# Mutations at the interface between a nanobody and a Chloroflexota response regulator

## The starting design

The starting design was a 126-residue nanobody (VHH) modelled against a response regulator transcription factor from a Chloroflexota bacterium, possibly one domain of the full protein.

Target sequence: MVSFLQNWIGRSRSLALDTLTDREKQILILVAQGLSNTEIAKYLVISEKTVRNHITHILAKLGLSTRAELIATAWRNGWLTNL

Starting nanobody sequence: EVQLVESGGGLVQPGGSLRLSCAASGRTSSVQSMAWFRQAPGQEREFVAGILLQVDINLYADSVRGRFTNSRDNSKNTLYLQMNSLRAEDTAVYYCAAARSFFVRRLGKPSGLDYWGQGTLVTVSS

Predicted structure:
């Protein structure tokens, strides 16, 4: 009984992440770990403007409004361990 | 338990190239990140390069960026380090390491890694 409900919730979170592109997943993982846009831009070899644009798209796709909400949601949902 | 075996070390001239391999075996599905460290005599182990496997994010120390490249063969559970434009200061024992976590900042420190290989010696000398 509990296992069935946990599997359903986990699949739903997985499907939400499937709406993200590979680049968006990369940025999500780095944002959720507390990296700055400058650090992300350096690691991915893109501009800070491009990082900001990706974060905006990630927020829209996930129905979130702020970077803080994104970080909190990623940790609450376990996305850093279940991508 | 995860086992890591490095190979490919050797003697090479300055400006030369070398490719290191790290074969992973055991419970490799638990591994979320891997890294290369190196240790020169009298020095602490230092981060060289790393990878967050699930999202394929490669990380490099500033001293090797542009010269060293990670690559991998998932069918063989093997991580490679292509080392180009080698310099005398690249001489060290190179270690492969792995972790069960995705945390970028933990990859930069030896204490952030869960599994270690025994090392392979790279000597860059005339």
């Amino acid at each position: 009984m509990v296992s069935f409900l946990q599997n359903w919730i986990g699949r739903s979170r997985s499907l939400a992440l499937d709406t993200l592109t590979d680049r968006e997943k990369q940025i999500l993982i780095l944002v959720a770990q507390g990296l700055s846009n400058t650090e992300i831009a350096k690691y991915l070899v893109i501009s800070e403007k491009t990082v900001r644009n990706h974060i905006t798209h990630i927020l829209a796709k996930l129905g979130l409004s702020t970077r803080a909400e994104l970080i909190a949601t990623a940790w609450r949902n376990g996305w850093l361990t279940n991508l | 338990e995860v086992q890591l075996v490095e190979s490919g070390g050797g003697l090479v001239q300055p400006g030369g190239s070398l490719r290191l391999s790290c074969a992973a075996s055991g419970r490799t599905s638990s591994v979320q990140s891997m890294a290369w460290f190196r240790q020169a005599p009298g020095q602490e182990r230092e981060f060289v390069a790393g990878i967050l496997l699930q999202v394929d994010i490669n990380l490099y120390a500033d001293s090797v960026r542009g010269r060293f490249t990670n690559s991998r063969d998932n069918s063989k559970n093997t991580l490679y380090l292509q080392m180009n434009s080698l310099r005398a200061e690249d001489t060290a024992v190179y270690y492969c390491a792995a972790a069960r976590s995705f945390f970028v900042r933990r990859l930069g420190k030896p204490s952030g890694l869960d599994y270690w290989g025994q090392g392979t010696l790279v000597t860059v000398s005339s």

All structures and binding effects were predicted by calculation, and none was measured. Residues are numbered sequentially along each chain, not by an antibody scheme.

In CDR2, Gln54 hydrogen-bonded to the backbone of target Leu83, and the Val55 backbone to target Gln26. Ile57 lay against target Gln26, Leu30 and Leu44, and Leu59 against target Tyr43. In CDR3, Phe102 and Val104 made backbone hydrogen bonds to target Gln33, Phe103 rested on target Gln33 and Trp75, and Arg105 formed a salt bridge with target Glu39. Framework residues Asp62 and Arg65 flanked target Lys42.

Each candidate was made from, and compared with, the best design so far, called the working design. Mutations were kept only where stated.

## CDR3 and its CDR2 neighbors

The pair p.Phe102Leu and p.Val104Leu was predicted to be tolerated, with no clear gain. Both positions retained their backbone hydrogen bonds to target Gln33, and residue 104 still touched target Tyr43. Leu102 kept target Leu80 but lost Ile29 and Leu83, while the binder's Asp56 gained a backbone hydrogen bond to target Gln26.

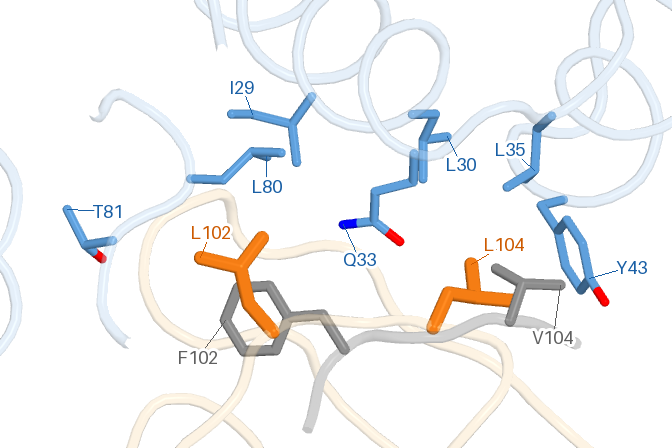
Mutations p.Phe102Leu and p.Val104Leu near target Ile29, Gln33, Tyr43 and Leu80, with old side chains in gray, new ones in orange and target residues in blue. Only one of the repeated predictions is pictured each time, with dashes for its possible hydrogen bonds; only those that persist from model to model count as bonds in the text.

Combining p.Gln54His with p.Val104Phe was disfavored by the calculation. Gln54 had bonded to target Leu83, and Val104 had contacted target Gln33 and Tyr43, but the candidate could not be placed reliably. Either ring may have fitted poorly.

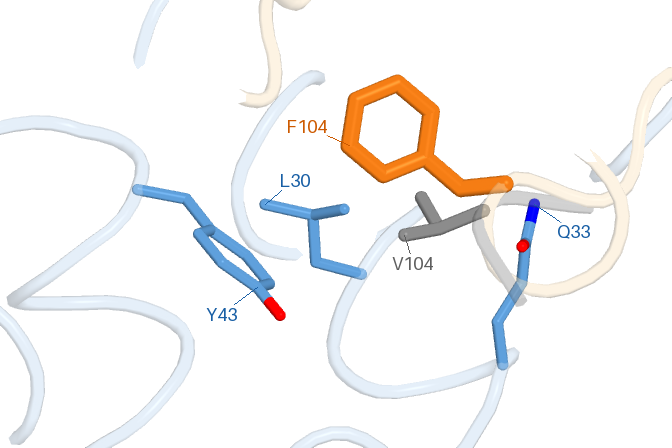
Mutation p.Val104Phe with target Leu30, Gln33 and Tyr43.

For p.Phe103Leu, the predicted effect was neutral. Leucine stayed against target Gln33 but no longer reached Trp75, the pose shifted, and the binder's Gln54 lost its bond to target Leu83. The contacts did not explain why these losses cost so little.

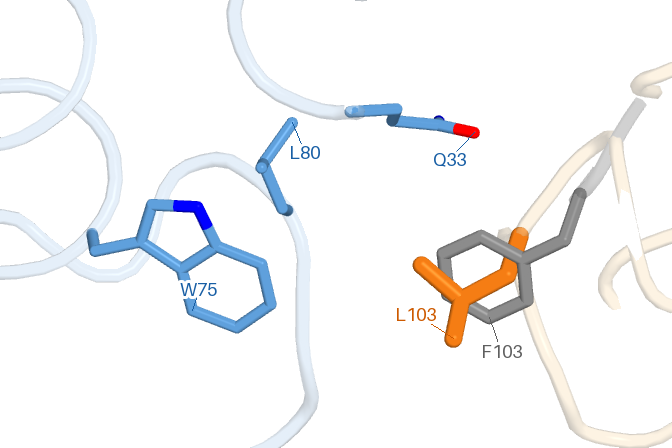
Mutation p.Phe103Leu with target Gln33, Trp75 and Leu80.

## CDR1, CDR2 and the target surface around Gln26

Together, p.Gln32Lys and p.Val55Tyr were favored by the calculation and entered the working design. Residue 32, in CDR1, had no stable target contact before or after. Tyr55 kept valine's backbone bond to target Gln26, added packing against target Lys25 and Ile29, and hydrogen-bonded to the backbone of target Trp79.

Nearby, Asp56 gained a backbone bond to target Gln26 and Ile57 reached target Ile29. Gln54 lost its bond to target Leu83, and Arg65 no longer sat close to the like charge of target Lys42. Tyrosine, offering both a ring and a hydroxyl, was the likelier source of the gain, although it was not introduced alone.

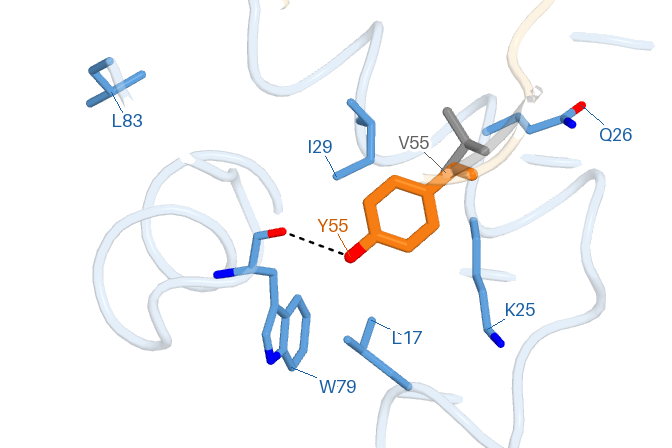
Mutation p.Val55Tyr with target Lys25, Gln26, Ile29 and Trp79.

Mutation p.Ile57Asn was predicted to be severely damaging. Isoleucine had nestled against Gln26, Ile29 and Leu30 on a target helix, and asparagine left no dependable binding arrangement. A polar amide probably made a poor cover for this largely hydrophobic patch.

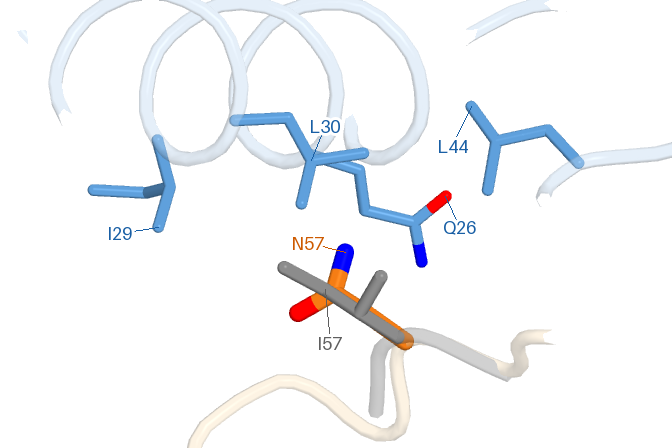
Mutation p.Ile57Asn, overlaid on the earlier design's pose, with target Gln26, Ile29, Leu30 and Leu44.

## The Glu39 and Tyr43 region and surrounding contacts

The predicted effect of p.Leu59Arg with p.Arg105Lys was strongly negative. Leu59 had rested on target Tyr43, while Arg105 had paired with target Glu39 and bonded to the backbone of target Gly34. The candidate's placement was uncertain. Lysine preserves charge but offers fewer hydrogen-bonding options, and arginine at 59 put a charge at a nonpolar contact; either could have been responsible.

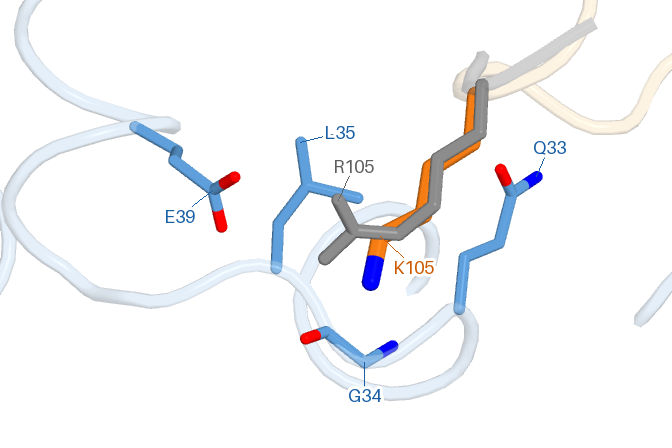
Mutation p.Arg105Lys, overlaid on the earlier design's pose, with target Gln33, Gly34, Leu35 and Glu39.

A candidate carrying p.Tyr55Asn and p.Val104Tyr was heavily disfavored by the calculation. It removed the ring that had lain on target Lys25 and Ile29 and added bulk where Val104 met target Leu35 and Tyr43. No credible complex emerged, and the two effects could not be separated.

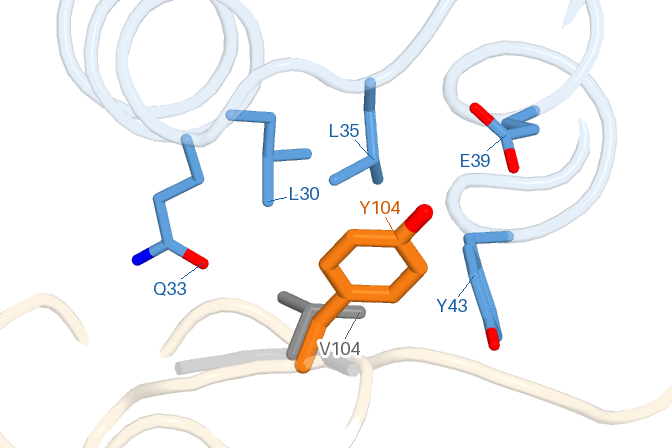
Mutation p.Val104Tyr, overlaid on the earlier design's pose, with target Leu30, Gln33, Leu35 and Tyr43.

In CDR2, p.Asn58Met was predicted to be tolerated without benefit. Both side chains only grazed target Tyr43 and Leu44, which suggested that this position contributed little.

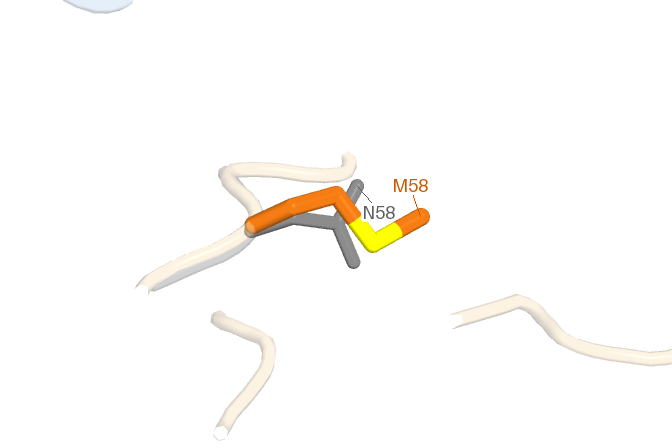
Mutation p.Asn58Met, with no target residue near enough to be drawn.

## Packing around Ile29 and the target's C-terminal loop

For p.Ile57Thr with p.Phe103Leu, the calculation gave a strongly negative effect. Ile57 had covered target Gln26, Ile29 and Leu30, and Phe103 had touched target Gln33, Trp75 and Leu83; the candidate had no well-defined position. Because Leu103 had been tolerated in the starting design, the smaller, more polar threonine was the likelier cause.

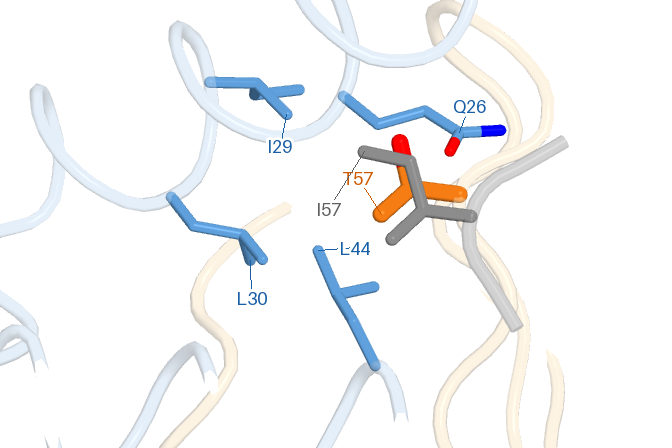
Mutation p.Ile57Thr with target Gln26, Ile29, Leu30 and Leu44.

Mutations p.Tyr55Arg and p.Phe102Leu were together predicted to be highly damaging. They replaced the tyrosine that contacted target Lys25, Ile29 and Trp79 and the phenylalanine that now lay against target Gln33, Leu80 and Thr81. The complex could not be modelled with confidence. The earlier tolerance of Leu102, albeit in a pair, pointed toward Arg55.

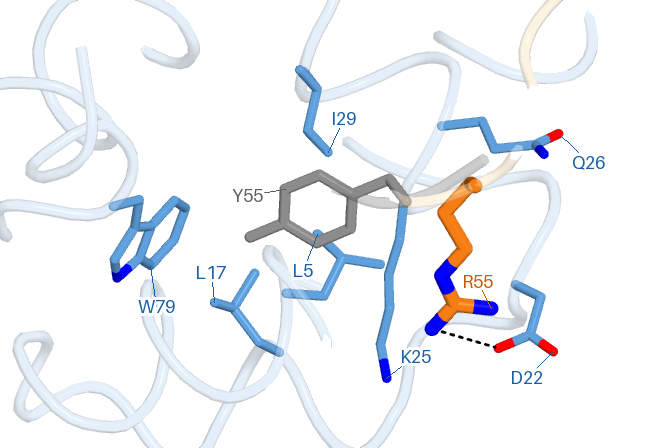
Mutation p.Tyr55Arg with target Lys25, Gln26, Ile29 and Trp79.

On its own, p.Phe102Gly was predicted to be advantageous, and it was carried forward. Glycine gave up the packing on target Gln33, Leu80 and Thr81 but preserved the backbone hydrogen bond to Gln33. Lost contacts do not explain a gain; removing the ring may have relieved crowding or let CDR3 settle more easily.

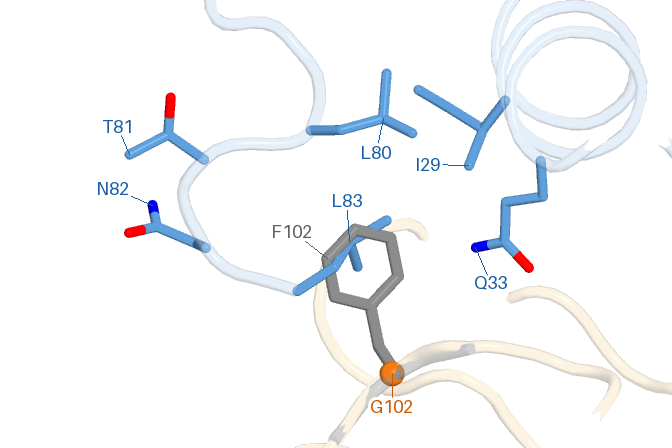
Mutation p.Phe102Gly with target Ile29, Gln33, Leu80 and Thr81.

The single mutation p.Tyr55Arg was strongly disfavored by the calculation. Tyrosine had packed against target Ile29 and bonded to target Gln26 and Trp79, whereas arginine gave no reliable placement. Arg55 was therefore sufficient for a large predicted loss, perhaps because a flexible, charged chain could not stand in for the ring.

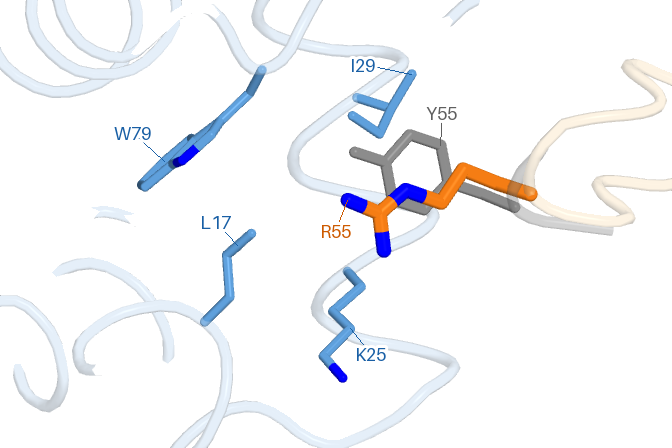
Mutation p.Tyr55Arg with target Leu17, Lys25, Ile29 and Trp79.

With p.Lys32Glu and p.Gln54Glu, the predicted effect was sharply negative. Lys32 had only brushed target Asn82, and Gln54 had rested against it. The candidate's binding mode was unresolved. Added negative charge may have been unwelcome beside the backbone carbonyls at the target's chain end, although neither mutation was isolated.

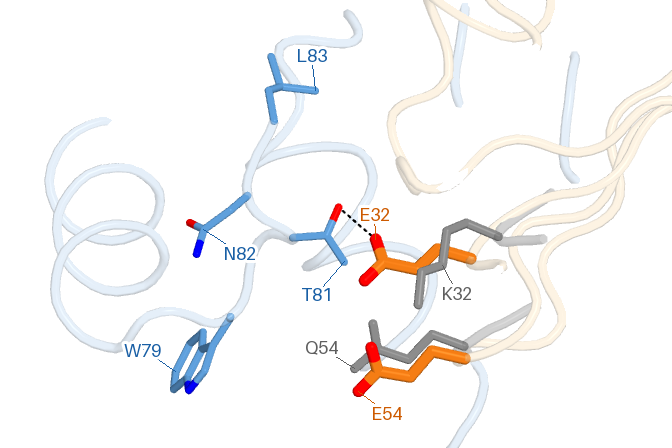
Mutations p.Gln54Glu and p.Lys32Glu with target Trp79, Thr81, Asn82 and Leu83.

Mutation p.Gln54Lys was favored by the calculation and joined the working design. Where glutamine had leaned on target Asn82, lysine hydrogen-bonded to the backbone of target Thr81 and lay along target Leu83. Its long aliphatic stem and terminal hydrogen-bond donor plausibly suited this loop better than the shorter side chains tried there.

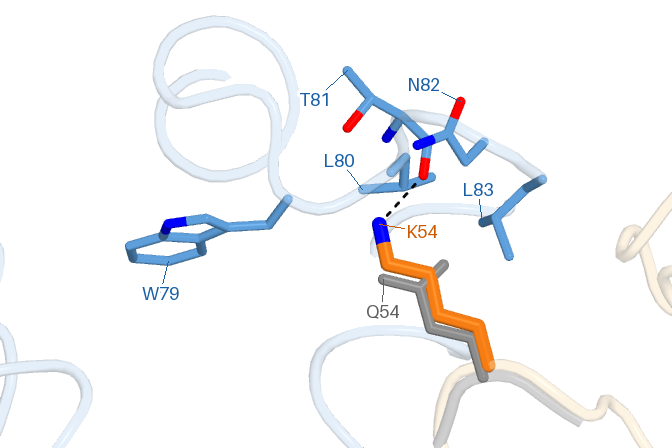
Mutation p.Gln54Lys with target Leu80, Thr81, Asn82 and Leu83.

## Across the CDR2 and CDR3 contact surface

The combination of p.Ile57Gln and p.Phe103Ile was predicted to be very damaging. Ile57 had covered target Gln26, Ile29 and Leu30, and Phe103 had spanned target Gln33, Trp75, Leu80 and Leu83. No trustworthy arrangement was found. The result was consistent with the other polar residues at 57, although loss of the ring at 103 may have contributed.

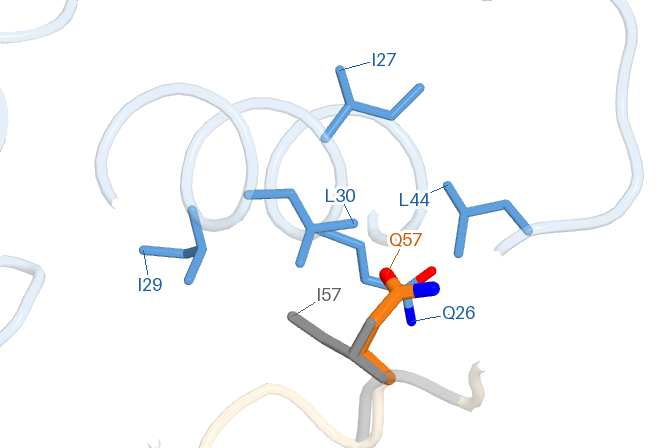
Mutation p.Ile57Gln, overlaid on the earlier design's pose, with target Gln26, Ile29, Leu30 and Leu44.

Pairing p.Tyr55His with p.Arg105Ile had a large negative predicted effect. His55 still touched target Ile29 but lacked the hydrogen bonds to target Gln26 and Trp79. Ile105 made no stable contact, forfeiting the bond to target Gly34 and the salt bridge with target Glu39. Lys54 also lost its packing on target Leu83, and Phe103 on target Leu80. Polar anchors had thus gone from both loops, which probably accounted for the decline.

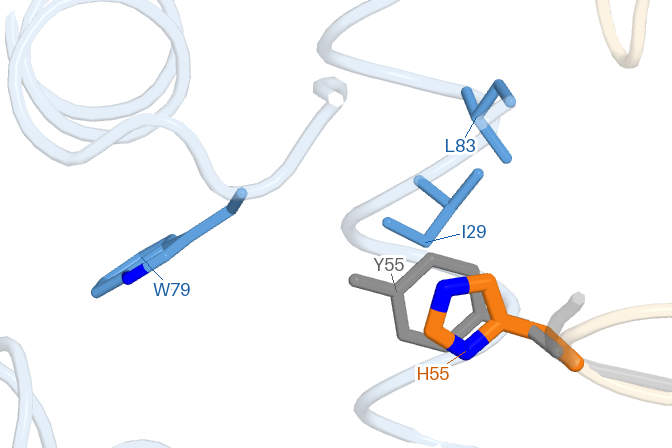
Mutation p.Tyr55His with target Ile29, Trp79 and Leu83.

Mutations p.Leu52Glu and p.Ala99Leu were jointly predicted to be advantageous and were retained. Leu52 had skimmed target Leu30 and Gln33, whereas Glu52 rested on target Leu83. Residue 99 had no stable target contact in either form. Val104 exchanged target Tyr43 for Leu30, Arg105 gained packing on target Leu35, and Tyr60 lost it on target Val45. The loops may have reseated slightly, but the contacts did not show which mutation helped.

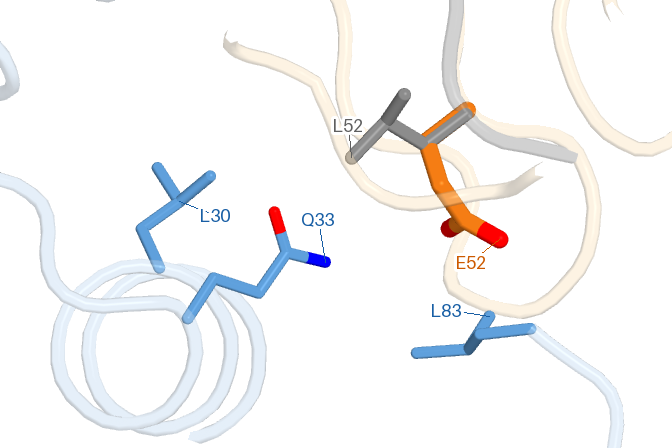
Mutation p.Leu52Glu with target Leu30, Gln33 and Leu83.

The calculation strongly disfavored p.Leu59Phe with p.Arg105Asp. Leu59 had contacted target Tyr43, and Arg105 had engaged target Gly34, Leu35 and Glu39. The candidate could not be positioned with any certainty. Aspartate probably turned the attraction to Glu39 into repulsion, though a cost from the larger residue at 59 could not be excluded.

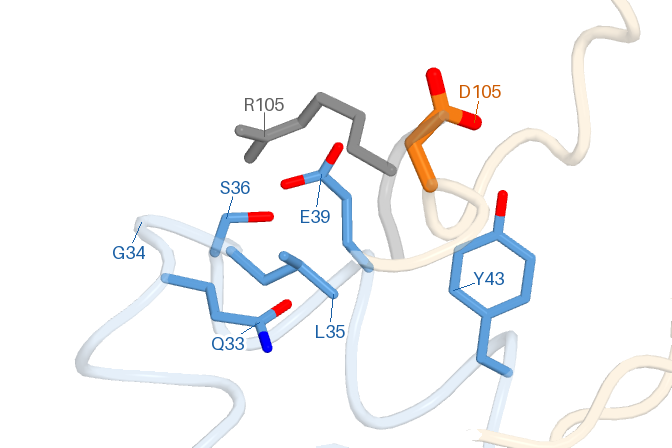
Mutation p.Arg105Asp, overlaid on the earlier design's pose, with target Gly34, Leu35, Glu39 and Tyr43.

## The resulting design and the target's preferences

The best design carried p.Gln32Lys, p.Leu52Glu, p.Gln54Lys, p.Val55Tyr, p.Ala99Leu and p.Phe102Gly. The calculation favored it over the starting design by a wide margin and modelled its interface with confidence.

Final nanobody sequence: EVQLVESGGGLVQPGGSLRLSCAASGRTSSVKSMAWFRQAPGQEREFVAGIELKYDINLYADSVRGRFTNSRDNSKNTLYLQMNSLRAEDTAVYYCAALRSGFVRRLGKPSGLDYWGQGTLVTVSS

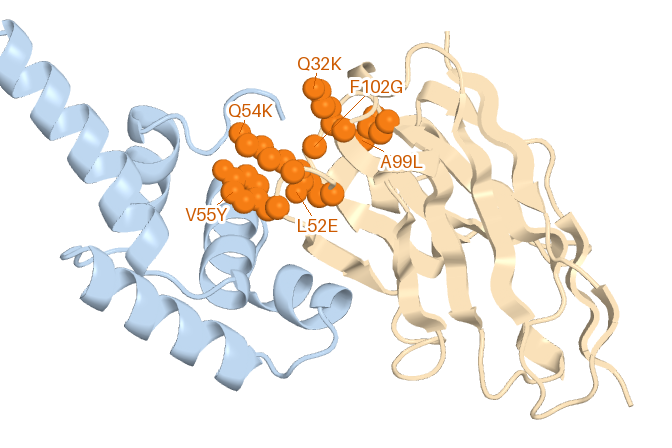
The whole final complex, with the target in pale blue, the binder in pale orange and side chains that differ from the start as orange spheres.

In CDR2, the predictions favored hydrophobic cover for target Ile29 and Leu30, bordered by hydrogen bonds. Isoleucine suited position 57, tyrosine at 55 reached target Ile29 and the Trp79 backbone, and lysine at 54 engaged target Thr81 and Leu83. Leu59, with framework Phe47 and Tyr60, contacted target Tyr43.

In CDR3, the favored design held target Gln33 through the backbones of residues 102 and 104. Glycine was preferred to phenylalanine at 102, while Phe103 covered target Trp75 and Leu83, and the compact Val104 met target Leu30 and Leu35. Arg105 supplied a positive charge for target Glu39 and a hydrogen bond to the Gly34 backbone.

The clearest changes to avoid were a polar residue at 57 and arginine at 55, each supported by a single mutation. The predictions also weighed against other replacements of Tyr55, replacing Leu59 or Arg105, aromatic rings at 104, and acidic residues at 32 and 54, although that evidence came only from paired mutations.